# Fitting a helical minibinder to integration host factor subunit alpha

This site on integration host factor subunit alpha, part of a bacterial DNA-bending protein, posed a problem of mixed chemistry. Aromatic and aliphatic side chains lay beside acidic and basic ones, so a binder had to cover greasy surface while accommodating the charges around it.

Target sequence: MALTKAEIADRLFTEIGLTKREAKELVEHFFNTIRSFLEKGRQVKLSGFGNFELHDKKERPGRNPKTGEEIPVSARRVVTFKGGQKLRARVEAYAGKESRNSGAGEQSQAE

Starting 94-residue minibinder: GKLDEAELLIDTAEEMAENYDDEPMKEVKKALKEIRKAKEEKDEKKAKKKIKKKARKLAKRLYKFAKKTKDEEKKLVYQTLILILLAIIEILSQ

Modelled complex:
Amino acid sequence: MALTKAEIADRLFTEIGLTKREAKELVEHFFNTIRSFLEKGRQVKLSGFGNFELHDKKERPGRNPKTGEEIPVSARRVVTFKGGQKLRARVEAYAGKESRNSGAGEQSQAE
Amino acid sequence: GKLDEAELLIDTAEEMAENYDDEPMKEVKKALKEIRKAKEEKDEKKAKKKIKKKARKLAKRLYKFAKKTKDEEKKLVYQTLILILLAIIEILSQ
Repeated sequence: MALTKAEIADRLFTEIGLTKREAKELVEHFFNTIRSFLEKGRQVKLSGFGNFELHDKKERPGRNPKTGEEIPVSARRVVTFKGGQKLRARVEAYAGKESRNSGAGEQSQAE
Repeated sequence: GKLDEAELLIDTAEEMAENYDDEPMKEVKKALKEIRKAKEEKDEKKAKKKIKKKARKLAKRLYKFAKKTKDEEKKLVYQTLILILLAIIEILSQ
């Protein structure tokens, strides 16, 4: 299941009790910092949790979905998350037990 | 069960915290031990409630650490820990 930045922020507000402003700031800072580190060539390894990696994507034809304006999607580097071996194994065992939520692969992407 | 799934994330948070020895992280490690000890509660309903309460408290404390630090890497670690704690609360609320 992929969560948006807005959904994560909402859950921080409802479950942790951060204000909506604090939650949005946390989520935006989290992903922006990861992107910044990776773009500078710094490794973002969170031992016990996993690694964030950059993957280069080639320029492709695109369009701004809000304006309809034709804009090439530039070649860019996207952030992906790769869970550590222990975490992935436990997630896969859990997903198998639930049967309905088996899409544990890499489903969220920051662009 | 849900407590076992939460334990996966408790393990993950503890492994992350073990990489650091500064005073904020020592406080985090102590709080994580308390969360793990709460999992040992024999009444499953009481265990879930106690873990969620402690996880919320720790997440709020981590937010304060993240706001104060000027070390961007540590800020990222604190924020990741907050998200792990959120996931624990979500699992135990199902």

All structures and binding outcomes here were computed, and none was measured. Each trial mutated the best design so far, called the parent, and was compared with it.

## Helix 1 and the target's Arg90 region

In trial 1, E5K/E15D appeared to improve predicted binding. Lys5 kept the contact with target Tyr94 and added a salt bridge to target Glu111. The shorter Asp15 stayed against target Gly48 but switched its salt bridge from target Lys86 to Arg90. Either charge pair could have helped, and both mutations were carried forward.

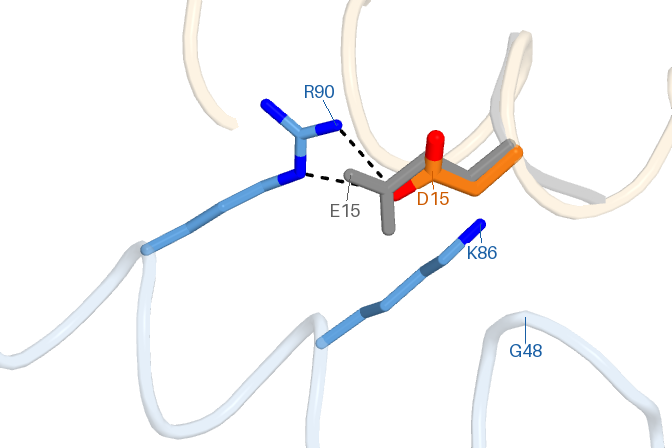
E15D near target Gly48, Lys86 and Arg90, with the old binder laid onto the new pose (old side chain gray, new orange, target blue). Here and below, any dashes link polar atoms that lie close in one sampled model; only those that persist from model to model count as bonds in the text.

From what the model said, L8F/T12V in trial 2 likely had little effect on binding. Phe8 kept leucine's contacts with target Arg90, Val91 and Tyr94 and added Gln107, while Val12 reached target Leu87 as well as Phe49. Losses elsewhere, including binder Gly1's backbone hydrogen bond to target Glu98, may have offset this. The parent stayed.

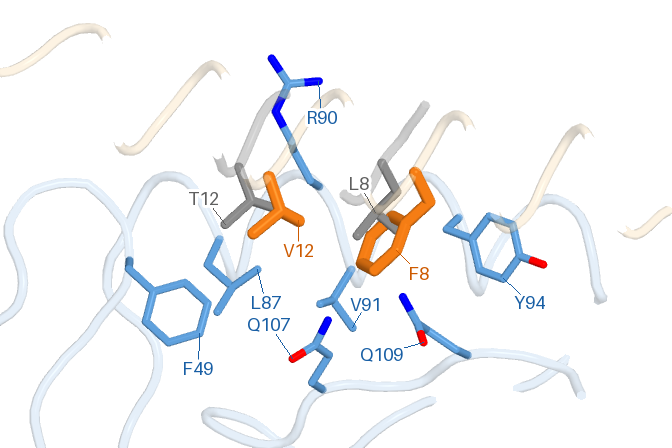
L8F/T12V with target Phe49, Leu87, Arg90, Val91 and Tyr94.

## Helices 3 and 4 along the target's N-terminal helices

By the model's reckoning, trial 3's E72Y/L86E variant was a weaker binder than the parent. Tyr72 gave up a hydrogen bond to target His29 and only grazed Thr33. Glu86 lost leucine's contact with target Glu15, which also lost its salt bridge to binder Arg56. A carboxylate probably sat poorly against target Leu12 and Ile16, close to another acid.

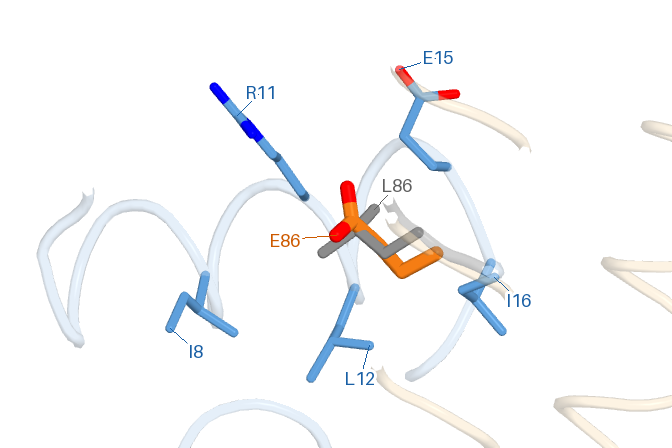
L86E among target Ile8, Arg11, Leu12, Glu15 and Ile16.

In trial 4, M16I/Q79Y appeared to impair modelled binding. Ile16 kept target Phe49 but lost Gly48. Tyr79 lay against target Leu26, His29 and Phe30 without glutamine's hydrogen bond to His29. Branching at 16 or bulk at 79 could have been responsible.

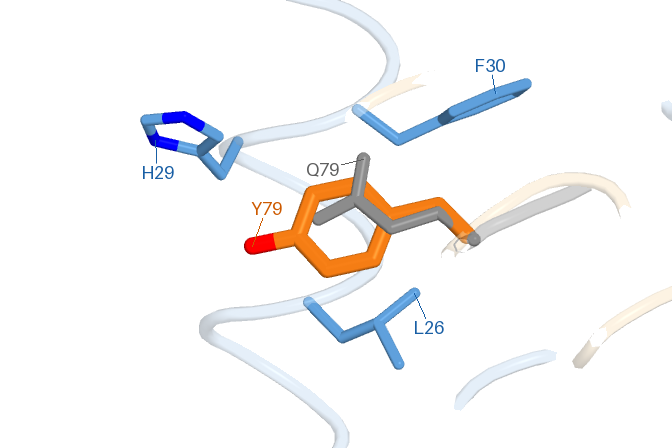
Q79Y beside target Leu26, His29 and Phe30.

The model suggested that K5N/Y63R in trial 5 likely diminished binding. Asn5 traded target Tyr94 and the Glu111 salt bridge for a hydrogen bond to Asn101. Arg63 paired with target Glu22 but lost the tyrosine's contact with Leu26. The new polar bonds apparently did not repay the losses.

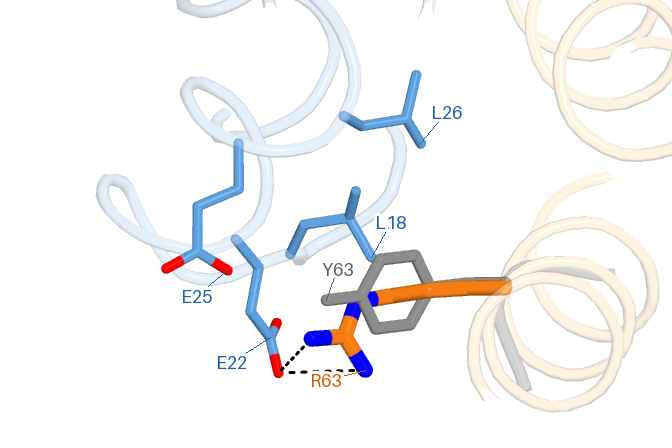
Y63R with target Leu18, Glu22, Glu25 and Leu26.

Trial 6's E72L/S93H variant was, by the model's reckoning, about as good a binder as the parent, which stayed. Leu72 exchanged the hydrogen bond to target His29 for packing against Thr33 and Phe37. His93 leaned on target Glu15, which serine had hardly reached. The hydrogen bond from position 72 therefore looked replaceable.

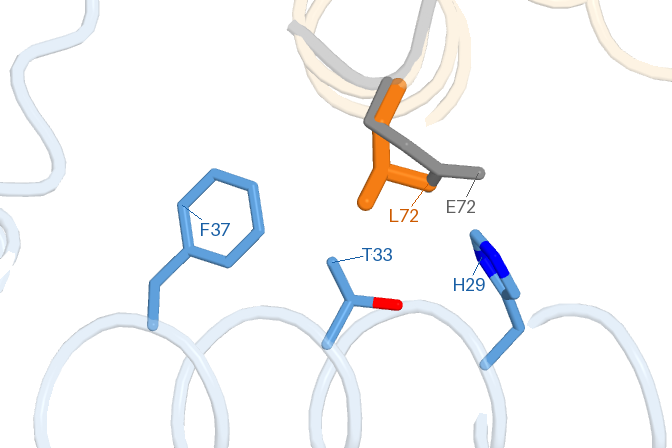
E72L near target His29, Thr33 and Phe37.

## Helix 1 and the flanks of the helix 4 face

In trial 7, L8F/M16Y appeared to weaken predicted binding. This time Phe8 lost target Val91 and Tyr94 and gained Leu87, while Tyr16 left target Gly48 and Phe49 for Leu46. Since L8F had been tolerated alongside T12V, the tyrosine, or the two rings together, may have unsettled helix 1.

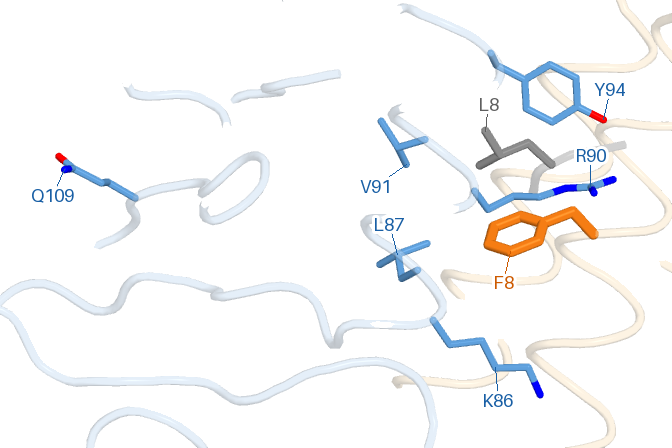
L8F with target Leu87, Arg90, Val91 and Tyr94.

According to the model, L8F/K75Y in trial 8 likely diminished binding greatly. In the parent, Leu8 had touched target Arg90, Val91 and Tyr94, and Lys75 had rested on target His29. The variant could not be placed reliably, so no new contacts explained the drop.

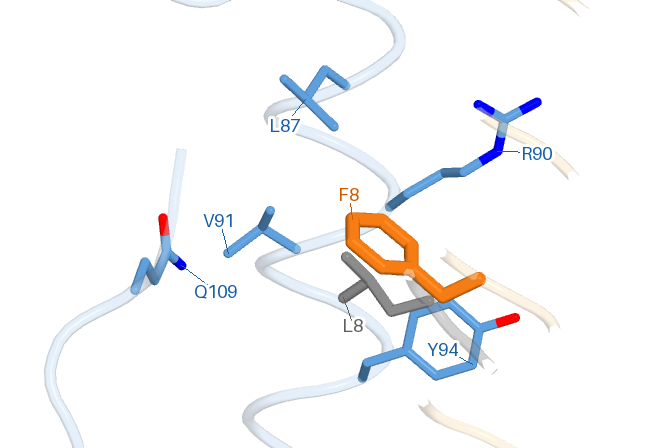
L8F in an uncertain placement near target Leu87, Arg90, Val91 and Tyr94.

The model rated trial 9's D4N/L86I variant a weaker binder than the parent. Asn4 removed a negative charge near target Glu98, but binder Gly1 lost its hydrogen bond to that residue. Ile86 lost target Glu15, and binder Ile82 lost target Leu26. Poorer packing may have outweighed any relief from repulsion.

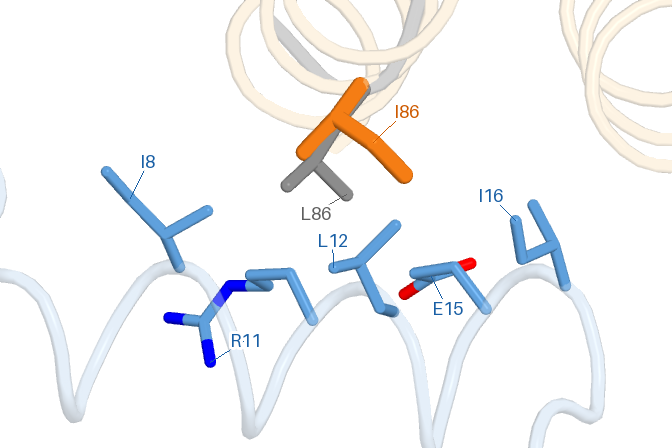
L86I among target Ile8, Arg11, Leu12, Glu15 and Ile16.

In trial 10, E72R/K75S appeared to impair computed binding. Arg72 left target His29 to hydrogen-bond with Ser36 and touch Phe37, bringing its charge close to target Lys40. The short Ser75 scarcely reached target His29. Repulsion and the loosened hold on that histidine were both plausible costs.

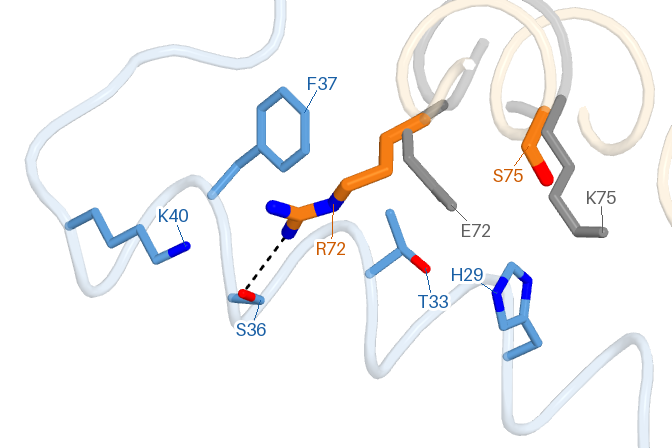
E72R/K75S with target His29, Thr33, Ser36, Phe37 and Lys40.

From what the model said, K60R/E73M in trial 11 likely enhanced binding. Arg60, on helix 3, kept lysine's packing against target Ile16 and added a hydrogen bond to its backbone. Glu73 had lacked a steady partner, whereas Met73 reached target Phe37, an aromatic ring well suited to its flexible, nonpolar side chain. Their contributions could not be separated, and both joined the parent.

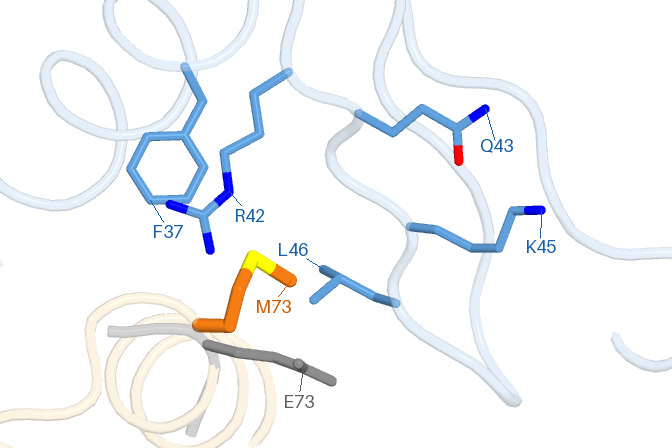
E73M near target Phe37, Arg42, Gln43, Lys45 and Leu46.

## The central surface around target Phe30 and Phe49

By the model's reckoning, trial 12's D11I/L83E variant was a far weaker binder than the parent. It removed Asp11's salt bridge to target Arg90 and put a charge where Leu83 had met target Phe30. No trustworthy pose emerged, so the cost of burying a carboxylate remained only a plausible explanation.

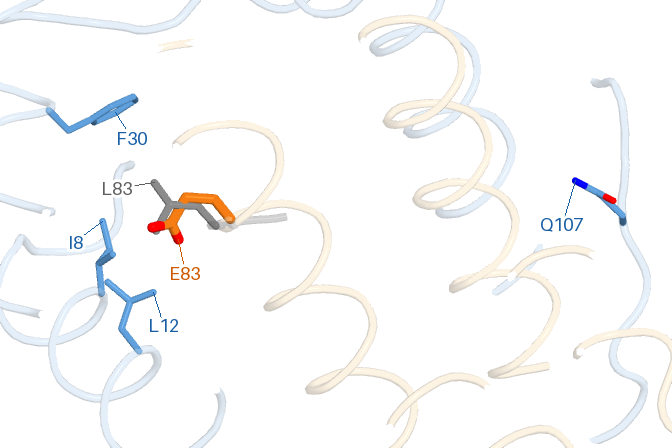
L83E in an uncertain placement near target Ile8, Leu12 and Phe30.

In trial 13, N19D/Q79E appeared to impair predicted binding. Asp19 still hydrogen-bonded to target Ser47 but lost asparagine's packing and backbone bond there. Glu79 kept glutamine's contacts with target Leu26, His29 and Phe30. The contacts explained little, though stripping water from the new charges may have been costly.

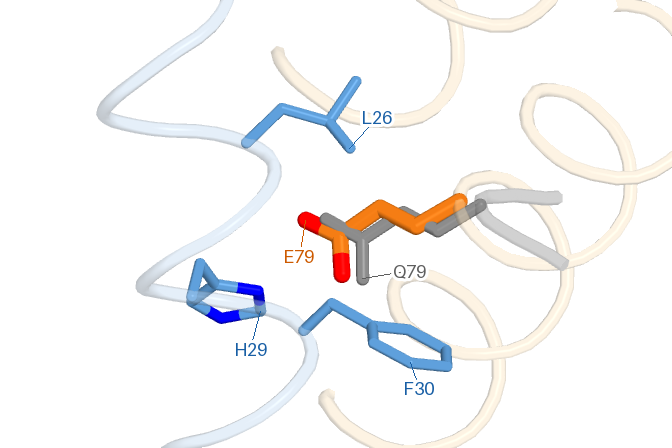
Q79E beside target Leu26, His29 and Phe30.

The model indicated that D11G/T12V in trial 14 likely enhanced binding. Gly11 replaced the salt bridge to target Arg90 with a backbone hydrogen bond. Val12, with a methyl in place of threonine's hydroxyl, touched target Leu87 as well as Phe49. That better nonpolar match may have helped, despite binder Arg36 now lying near target Arg90. However, T12V had brought no gain alongside L8F, so the credit belonged to the pair, and both were kept.

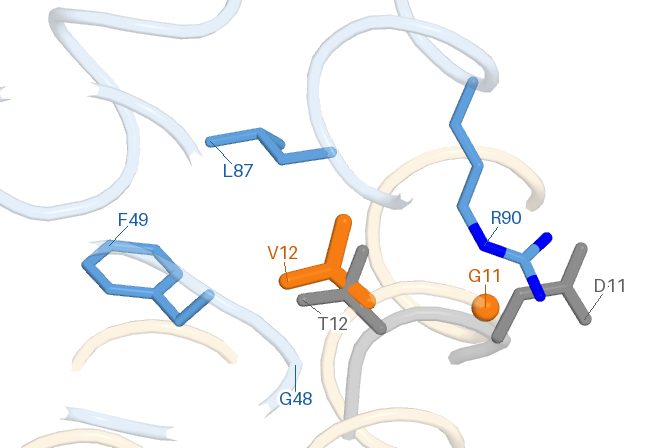
D11G/T12V with target Gly48, Phe49, Leu87 and Arg90.

Trial 15's D4E/V12Q variant was, in the model's estimate, a far weaker binder than the parent. Glu4 kept target Tyr94 but lost the salt bridge to Lys97. Gln12 gained a hydrogen bond to the backbone of target Gly48, yet placed a longer, polar side chain against Phe49 and Leu87, probably a poor exchange.

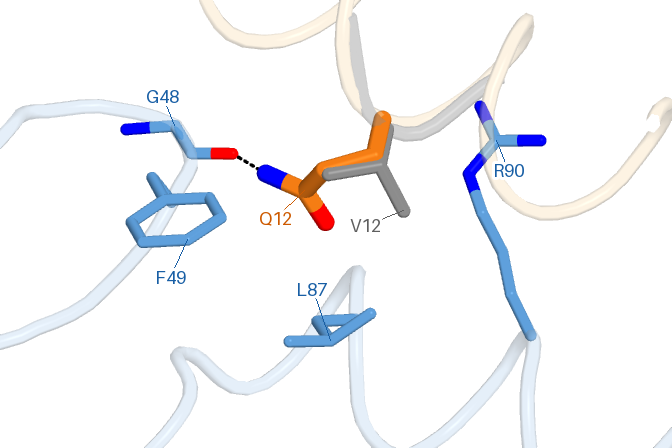
V12Q with target Gly48, Phe49, Leu87 and Arg90.

In trial 16, V12I/R61K appeared to leave predicted binding about the same, and the parent stayed. Like valine, Ile12 met target Phe49 and Leu87, suggesting room for a slightly larger aliphatic group. Binder position 61 had no consistent target contact with either residue.

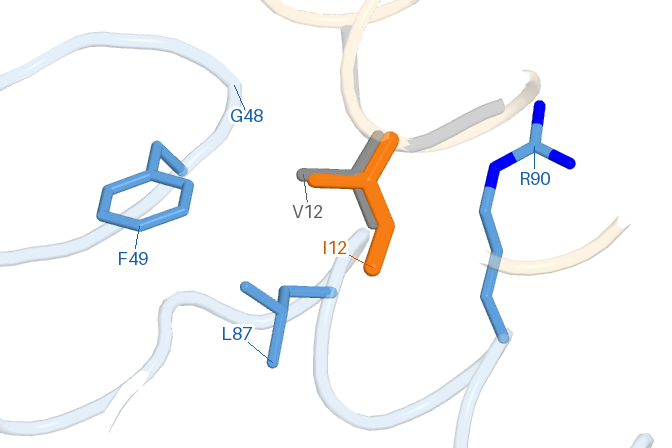
V12I with target Gly48, Phe49, Leu87 and Arg90.

## The patch around target Leu26

Going by the model, K48A/Q79I in trial 17 likely had little effect on binding, and it was not kept. Binder position 48 made no steady contact before or after. Ile79 retained target Leu26 and Phe30 without the hydrogen bond to His29, suggesting that packing mattered more there than the bond.

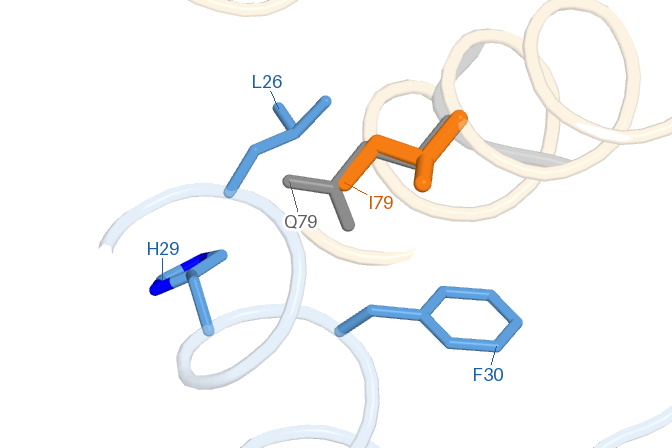
Q79I beside target Leu26, His29 and Phe30.

The model judged trial 18's M16Q/I82W variant a much weaker binder than the parent. Met16 had covered target Phe49, and Ile82 had met target Leu26. Added polarity at the former or bulk at the latter might have spoiled the fit, but the pose was too uncertain to tell.

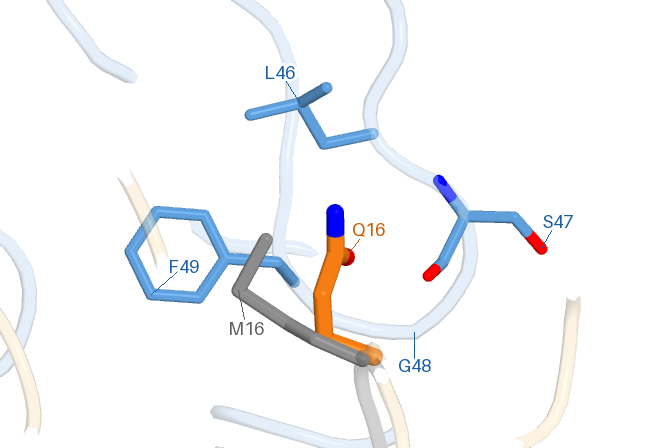
M16Q in an uncertain placement near target Leu46, Ser47, Gly48 and Phe49.

In trial 19, G1T/Y63Q appeared to impair predicted binding severely. Thr1 preserved the backbone hydrogen bond to target Glu98. Gln63 kept target Leu18 but lost Glu22 and Leu26, and binder Gln79 slipped off target Phe30. The missing ring seemed the likelier cause, and a new salt bridge from binder Lys67 to target Glu22 did not compensate.

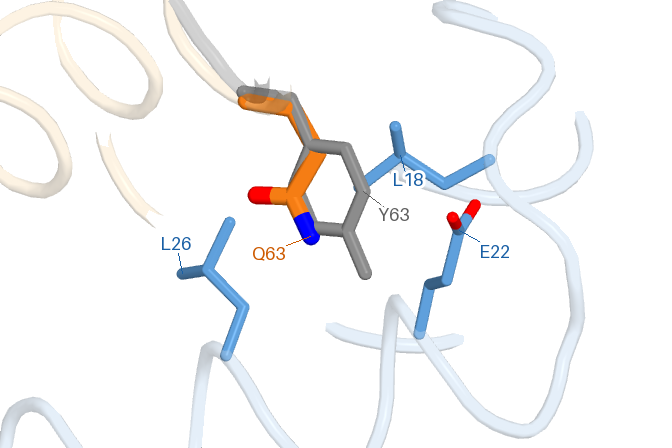
Y63Q with target Leu18, Glu22 and Leu26.

## The whole interface

The best design came from trial 14 and carried E5K/D11G/T12V/E15D/K60R/E73M. It was predicted to bind far better than the start, with a confidently modelled interface.

Final sequence: GKLDKAELLIGVAEDMAENYDDEPMKEVKKALKEIRKAKEEKDEKKAKKKIKKKARKLARRLYKFAKKTKDEMKKLVYQTLILILLAIIEILSQ

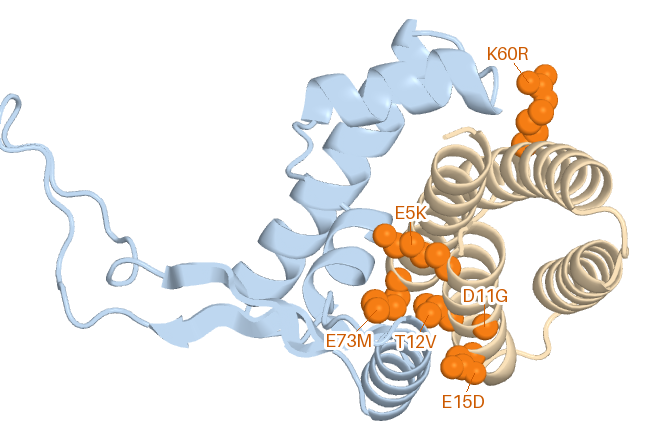
The final complex, with the target pale blue, the binder pale orange and side chains that differ from the start as orange spheres.

The predictions favored a broad nonpolar face. On binder helix 1, that meant valine or isoleucine at 12 against target Phe49 and Leu87, flanked by the binder's Leu8 and Met16. On helix 4, Met73, Leu76, Ile82, Leu83 and Leu86 covered the target from Phe37 through Phe30 and Leu26 to Ile16, and binder position 79 accepted glutamine or isoleucine. On helix 3, they favored keeping Tyr63 across target Leu18, Glu22 and Leu26.

Around that face, the favored designs set Lys5 against target Tyr94, Asp15 against target Arg90, Arg56 against target Glu15, and Arg60 against the backbone of target Ile16.

Because mutations came in pairs, the warnings for single positions remained inferences. The predictions favored avoiding acids at binder positions 79, 83 and 86, glutamine at 12 or 16, large rings at 16, 75, 79 or 82, and any new polar bond bought by giving up the ring at 63.